The target was an ArpU family transcriptional regulator from Limosilactobacillus fermentum, with the sequence: MSGLLFKDIDRHATAWRVIKFLDRPLDHYLAMSGKNRADLKSPILDSQPKGTPSGNANENRMVNIWLAGQVVDCVALAMQHSRKQCQDVLLGQYTVDEMSNNELAEALHLSTTTFTERKQEALNEFADRFEYWITKRGLTGEVPDLHVYR

The starting design was a 66-residue minibinder: GFEGLTVNEAALAQIELSRQLINIFFAIYFDPSVSPEEAERLSDEYDRVYEQFKAAAEQRKRAAAQ

Structure prediction before any mutation:
């Protein structure tokens, strides 16, 4: 019921939460899954869970490794499914060989003001797309929602 | 070759090549119409495009350092 209607999203705060996620927690998930930022563009992701020895600690570790791989896949899918103008920002700044804000704004022929708005739009679209893929892969509740609500 | 491109030209090339890479990724993993033989060809294409991406990124960095 509550998920059927919009909640008011704080777009500025959401963009900042996405930035924080893509900057540091993503590196943690990549490390846990044995991947790196270049692998956000690579089809060699292994999503199959590996059976492991019994015991709660070993089971939790394997689940966490599997979950980290799923999160990384959802990041890649969110970027792939974003509109092209949003992809320009996400691919230019949050995978590998990242451009600075100034470099990217210059390359896209955008004023500072327009680039700032474009980046906020891109990060909010990422949050929307990421939540879709997290939900579709059955991971709701396992990863924090990147939206910030008023 | 990306030799002779300006910083901005190389940056745009890098972005376009990045887009190609994620589209090939989606086709290999999530398009049910892609056969194993098509996936192998797409993986080879991915490798070629990735080399071009690296070359564009290197040119952008070289041009920026000038």
């Amino acid at each position: 019921m509550s998920g059927l209607l919009f909640k008011d999203i704080d777009r500025h705060a959401t963009a900042w939460r996405v930035i924080k996620f893509l900057d540091r927690p993503l590196d943690h998930y990549l490390a846990m899954s044995g991947k790196n930022r270049a692998d956000l563009k690579s089809p060699i992701l292994d999503s199959q869970p590996k059976g492991t020895p019994s015991g709660n600690a070993n089971e939790n570790r394997m689940v966490n490794i599997w979950l980290a791989g799923q999160v990384v896949d959802c990041v890649a899918l969110a970027m792939q499914h974003s509109r092209k103008q949003c992809q320009d920002v996400l691919l230019g700044q949050y995978t590998v060989d990242e451009m600075s804000n100034n470099e990217l704004a210059e390359a896209l022929h955008l004023s500072t003001t327009t680039f700032t708005e474009r980046k906020q739009e891109a990060l909010n679209e990422f949050a929307d797309r990421f939540e879709y893929w997290i939900t579709k892969r059955g991971l709701t509740g396992e990863v924090p929602d990147l939206h910030v609500y008023r | 070759g990306f030799e002779g491109l300006t910083v901005n030209e190389a940056a745009l090339a890098q972005i376009e090549l990045s887009r190609q890479l994620i589209n090939i990724f989606f086709a290999i993993y999530f398009d049910p119409s892609v056969s194993p033989e098509e996936a192998e060809r797409l993986s080879d294409e991915y490798d070629r495009v990735y080399e071009q991406f690296k070359a564009a990124a290197e040119q952008r960095k070289r041009a920026a350092a000038q």

The site was largely helical. The binder's first helix lay across the target's Ala76, Leu77, Gln80, Asp88 and Leu91, while its second helix met an acidic loop around the target's Asp97. All structures and binding outcomes described here were computed, not measured in a laboratory.

## Round 1: position 25

The first mutation put tyrosine in place of the binder's Phe25, which had rested against the target's Ser42, Pro43, Leu45 and Ala76. Predicted affinity rose sharply, and the variant became the running best. The ring gave up Leu45 but hydrogen-bonded to the target's Asp73. The added hydroxyl probably suited a spot where a nonpolar surface bordered a carboxylate.

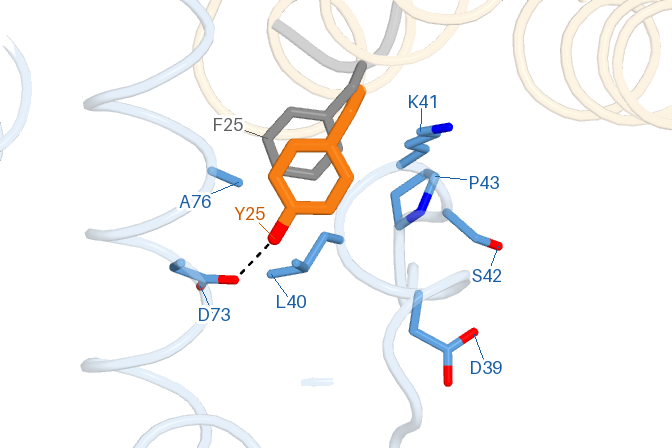
Tyrosine (orange) in place of Phe25 (gray), with target residues including Pro43, Asp73 and Ala76 in blue. Throughout, dashed lines are the polar contacts of just the one model drawn; the description keeps to bonds found in a majority of the models.

## Round 2: positions 18 and 30

Alanine in place of Ser18 was combined with isoleucine in place of Phe30. The serine had hydrogen-bonded to the target's Lys41 and touched Leu91, while the phenylalanine lay against Asp73 and Leu77. The variant ranked better, and both mutations were carried forward. Ala18 kept only Leu91, Ile30 kept both partners, and the binder shifted, drawing its Ile28 and Tyr29 away from the target's Pro43. Smaller nonpolar side chains may have seated the helix better, though neither mutation could be credited alone.

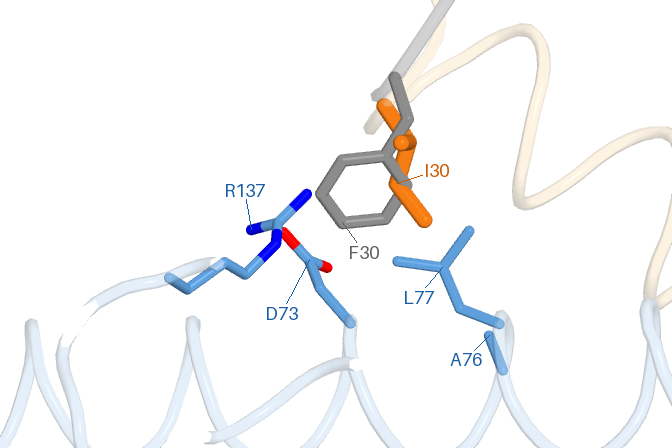
Isoleucine in place of Phe30 near the target's Asp73 and Leu77, with the old binder laid onto the new pose.

## Round 3: positions 11 and 29

This round put isoleucine in place of Ala11, which touched the target's Met99, and alanine in place of Tyr29, which only grazed Asp73. The pair ranked far lower than the running best. The binder could not be placed reliably, so no new contacts could be read. Crowding at position 11 and loss of the ring at 29 were both possible causes.

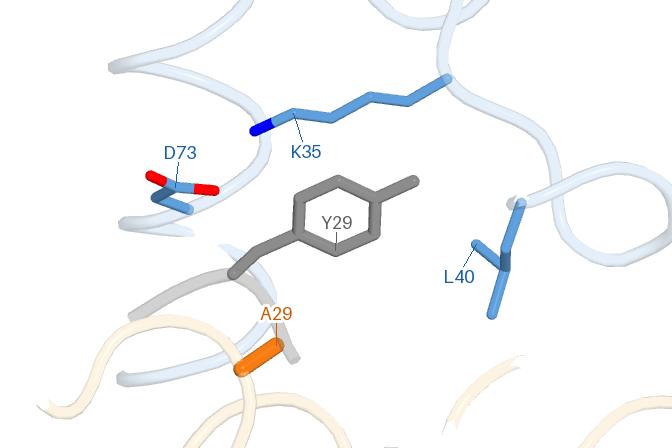
Alanine in place of Tyr29 near the target's Lys35, Leu40 and Asp73, with the variant laid onto the earlier pose.

## Round 4: position 14

Glutamate was tried in place of Gln14, which had hydrogen-bonded to the backbone of the target's Asp97 and leaned on Met99. The variant was predicted to bind much more weakly. Glu14 touched only Val96, and the binder's Ile15 lost Asp88 and Met99. Glutamate lacks the amide's hydrogen-bond donor, and its charge was probably unwelcome beside an acidic loop.

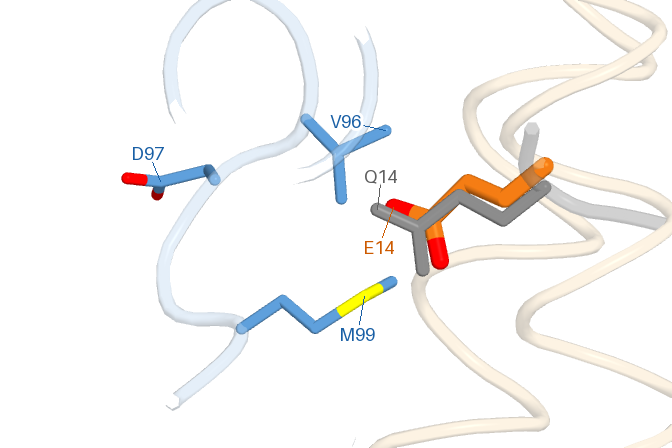
Glutamate in place of Gln14, with the target's Val96, Asp97 and Met99.

## Round 5: positions 8 and 29

Aspartate went in place of both Asn8, which lay against the target's Glu106 and Ala107, and Tyr29, at the fringe of Asp73. The result was far inferior by the score. Asp8 sat close to Glu106 and Asp29 close to Asp73, so charge repulsion at either or both was the likely cause.

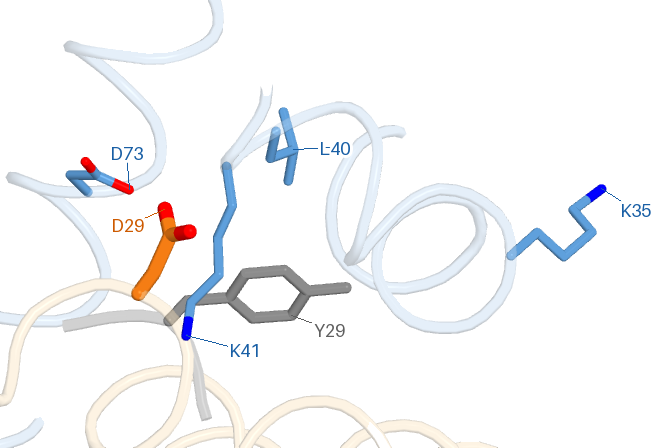
Aspartate in place of Tyr29, with the target's Lys35, Leu40, Lys41 and Asp73.

## Round 6: position 30

Lysine was introduced in place of Ile30, which had been nestled against the target's Asp73 and Leu77. Predicted affinity fell steeply. The lysine found no lasting partner, even in Asp73, and the binder moved. This spot appeared to need nonpolar packing more than an opposite charge.

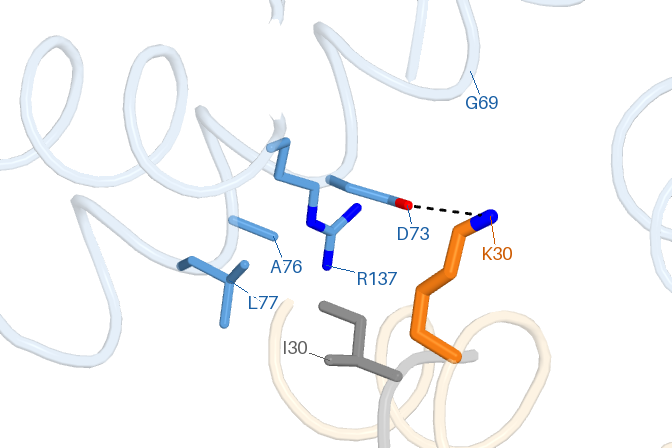
Lysine in place of Ile30, with the target's Asp73, Leu77 and Arg137.

## Round 7: position 60

In the second helix, leucine went in place of Arg60. The arginine had formed a salt bridge with the target's Glu103, hydrogen-bonded to the Asp97 backbone and touched Met99. The variant ranked much worse. Leu60 retained only Met99, and a purely nonpolar side chain was probably a poor match for such polar surroundings.

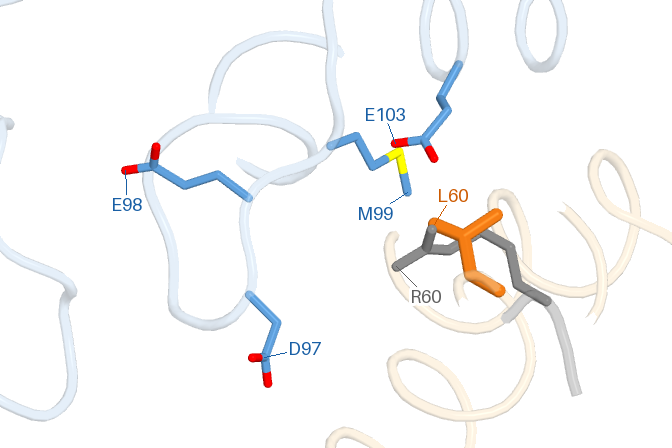
Leucine in place of Arg60, with the target's Asp97, Met99 and Glu103.

## Round 8: positions 8 and 57

Arginine in place of Asn8 was paired with tyrosine in place of Ala57. The asparagine had touched the target's Glu106 and Ala107, and the alanine Asp97. This design was predicted to bind far more weakly. Arg8 hydrogen-bonded to His109 and the Ala107 backbone, and Tyr57 to Asp97, but the binder's Arg60 and Lys61 each loosened their hold on Asp97. The added bulk may have disrupted more than the new bonds repaid.

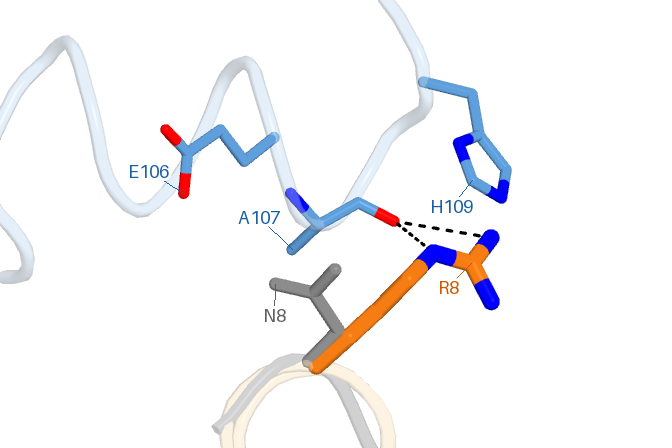
Arginine in place of Asn8, with the target's Glu106, Ala107 and His109.

## Round 9: positions 12 and 61

Here alanine stood in place of Leu12, which had met the target's Ala107, and glutamate in place of Lys61, a salt-bridge partner of Asp97. The variant ranked far lower. Neither new residue stayed in touch with the target. The lost packing, the reversed charge or both could have been responsible.

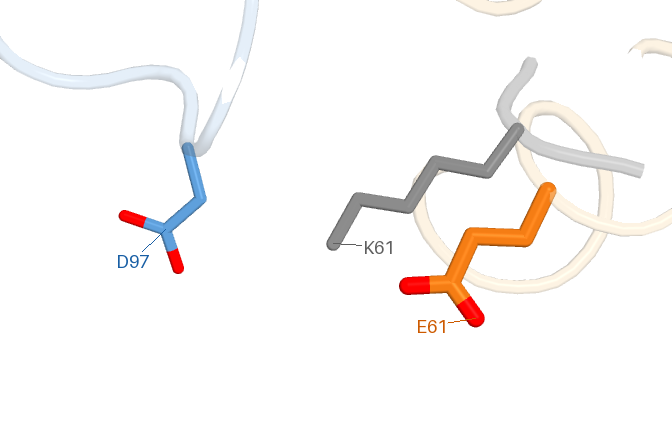
Glutamate in place of Lys61, with the target's Asp97.

## Round 10: position 60

Lysine was tested in place of Arg60, the binder's link to the target's Asp97, Met99 and Glu103. Predicted affinity was essentially unchanged, and the arginine stayed. Lys60 kept Met99 and the backbone hydrogen bond to Asp97, and added Val96. It made no salt bridge with Glu103, suggesting that this pairing was dispensable.

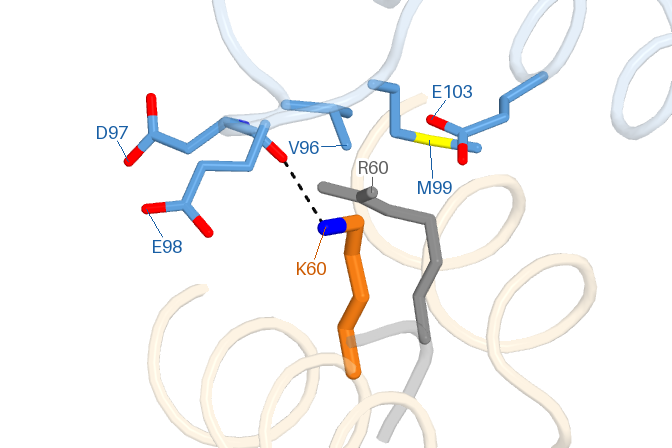
Lysine in place of Arg60, with the target's Val96, Asp97, Met99 and Glu103.

## Round 11: positions 29 and 53

Phenylalanine in place of Tyr29 accompanied tyrosine in place of Phe53. The old residues had brushed the target's Asp73 and rested on Val96, respectively. The variant ranked about level with the running best and was not kept. Phe29 met Leu40, while Tyr53 reached Pro43 and hydrogen-bonded to Thr95 and the Asp97 backbone. The new bonds may merely have offset the cost of taking polar groups out of water.

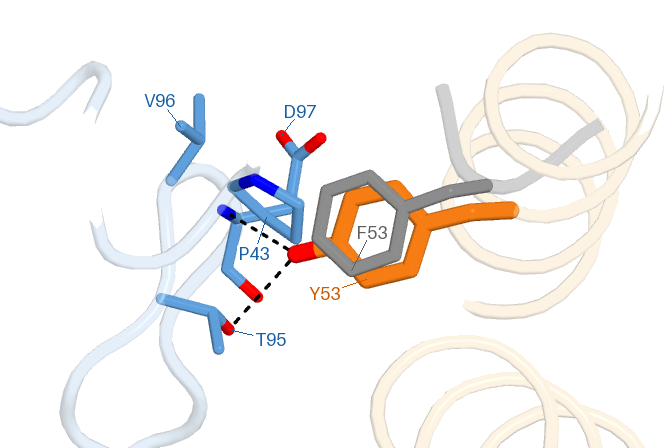
Tyrosine in place of Phe53, with the target's Pro43, Thr95, Val96 and Asp97.

## Round 12: position 11

Glutamine was put in place of Ala11, whose methyl group sat against the target's Met99. The design was markedly inferior by the score. Gln11 kept Met99, reached Ala107 and hydrogen-bonded to the Glu103 backbone, while the binder's Asn8 traded its packing for a backbone hydrogen bond. Together with round 3, this suggested little room at position 11.

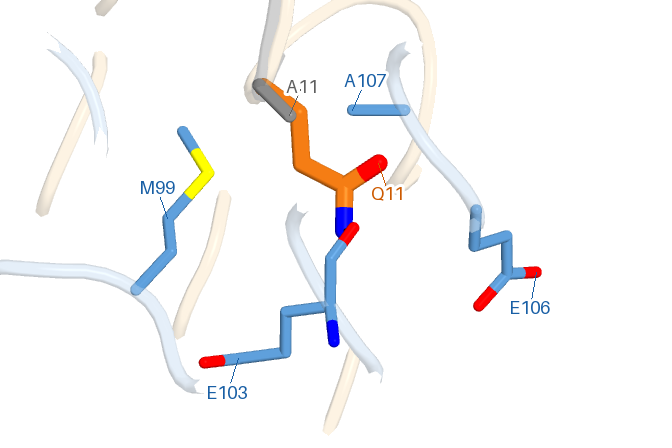
Glutamine in place of Ala11, with the target's Met99, Glu103 and Ala107.

## Round 13: position 19

Asparagine went in place of Arg19, which had formed a salt bridge with the target's Asp88, hydrogen-bonded to Gln87 and lain along Lys84 and Leu91. Predicted affinity fell a long way, and no trustworthy binding arrangement emerged. The short, neutral side chain presumably lacked the reach and charge to anchor the middle of the helix.

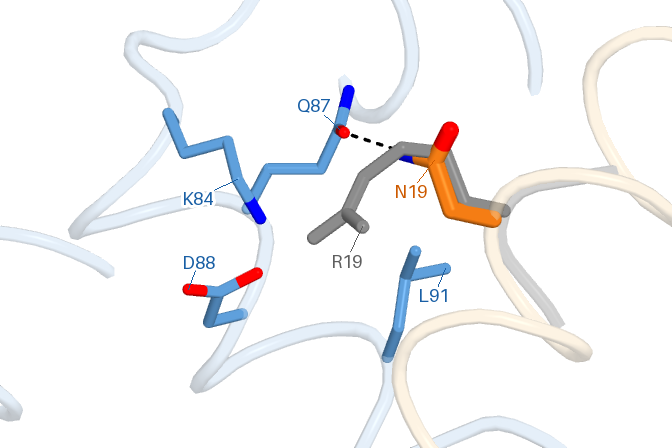
Asparagine in place of Arg19, with the target's Lys84, Gln87, Asp88 and Leu91.

## Round 14: positions 53 and 60

This round combined leucine in place of Phe53, beside the target's Val96, with glutamine in place of Arg60, which engaged Asp97, Met99 and Glu103. The ranking hardly moved, and the running best stood. Leu53 only skimmed Thr95, and Gln60 kept just Met99, as leucine had in round 7. The contacts did not explain the different outcomes, although glutamine's polarity or the change at 53 may have compensated.

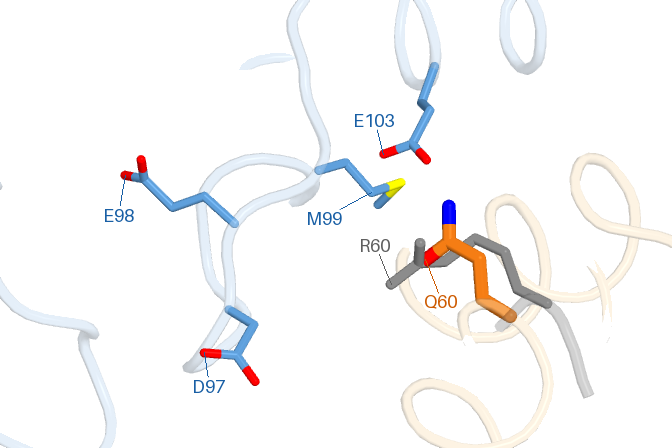
Glutamine in place of Arg60, with the target's Asp97, Met99 and Glu103.

## Round 15: positions 18 and 44

Serine returned in place of Ala18, against the target's Leu91, along with glutamate in place of Asp44, which had no regular target partner. The variant ranked worse. Ser18 touched Leu91 without regaining its hydrogen bond to Lys41, and Glu44 stayed clear of the target. An unpaired hydroxyl beside leucine was a plausible cost, though the mutations were not tested separately.

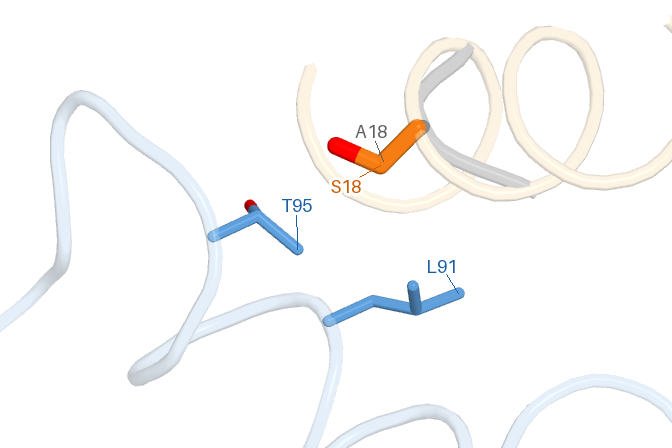
Serine in place of Ala18, with the target's Leu91 and Thr95.

## Round 16: positions 53 and 54

Alanine in place of Phe53 was tried with leucine in place of Lys54. The phenylalanine had touched the target's Val96, whereas the lysine had no consistent contact. The variant was predicted to bind more tightly and became the running best. Ala53 still met Val96, Leu54 grazed it, and the binder's Arg60 gained a salt bridge with Asp97. Removing the ring may have let the helix settle against the loop, but the credit belonged to the pair.

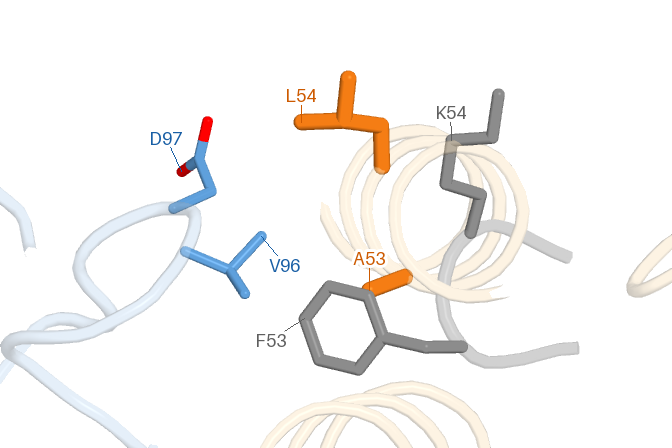
Alanine in place of Phe53 and leucine in place of Lys54, with the target's Val96 and Asp97.

## Round 17: position 28

Tryptophan was introduced in place of Ile28, which by then made no sustained contact with the target. The design ranked far lower. Trp28 found no partner either, while the binder's Tyr25 lost its hydrogen bond to the target's Asp73 backbone and Tyr29 left Leu40. The large ring probably disturbed its neighbours.

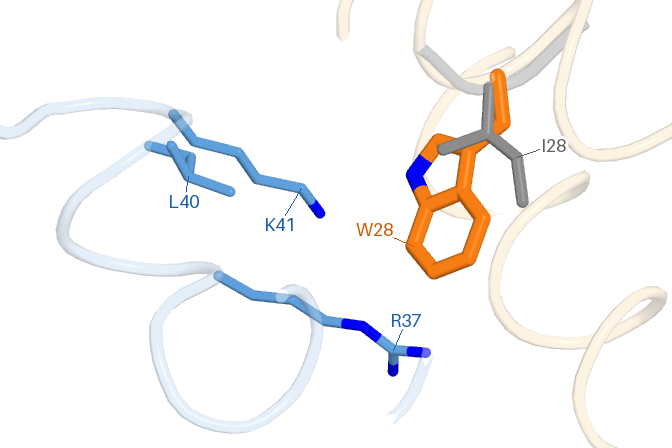
Tryptophan in place of Ile28, with the target's Arg37, Leu40 and Lys41.

## The final design

The design from round 16 was the best overall, ranking far better than the start with a confidently predicted interface. It carried the new residues Ala18, Tyr25, Ile30, Ala53 and Leu54: GFEGLTVNEAALAQIELARQLINIYFAIYIDPSVSPEEAERLSDEYDRVYEQALAAAEQRKRAAAQ

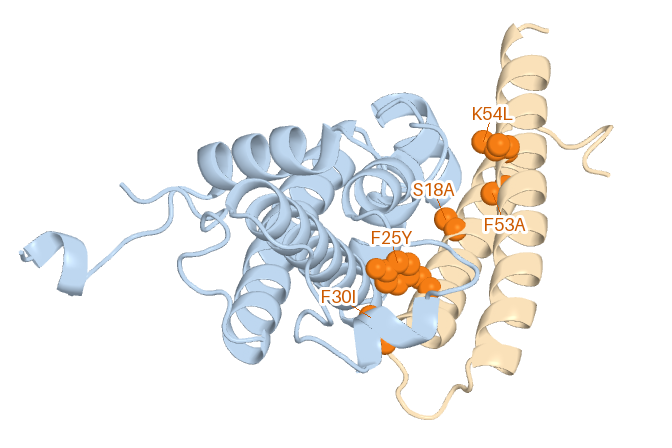
The final complex, with the target in pale blue, the binder in pale orange and the side chains that differ from the start as orange spheres.

The predictions favored a first helix held by tyrosine at 25, hydrogen-bonded to the target's Asp73, and arginine at 19, paired with Asp88. The binder's Ile15, Ile22, Phe26 and Ile30 supplied the nonpolar packing, and position 14 preferred a neutral amide facing the Asp97 backbone. Alanine suited position 11 and, on evidence from paired mutations, 18 and 53. Against the acidic loop, the predictions favored a long polar or basic side chain at 60 and, less certainly, lysine at 61.

They disfavored new negative charges near the target's Asp73, Asp97 and Glu106, lysine at 30, leucine at 60, and added bulk at 11 or 28. Extra hydrogen bonds brought no predicted gain where they came at the expense of neighbouring contacts.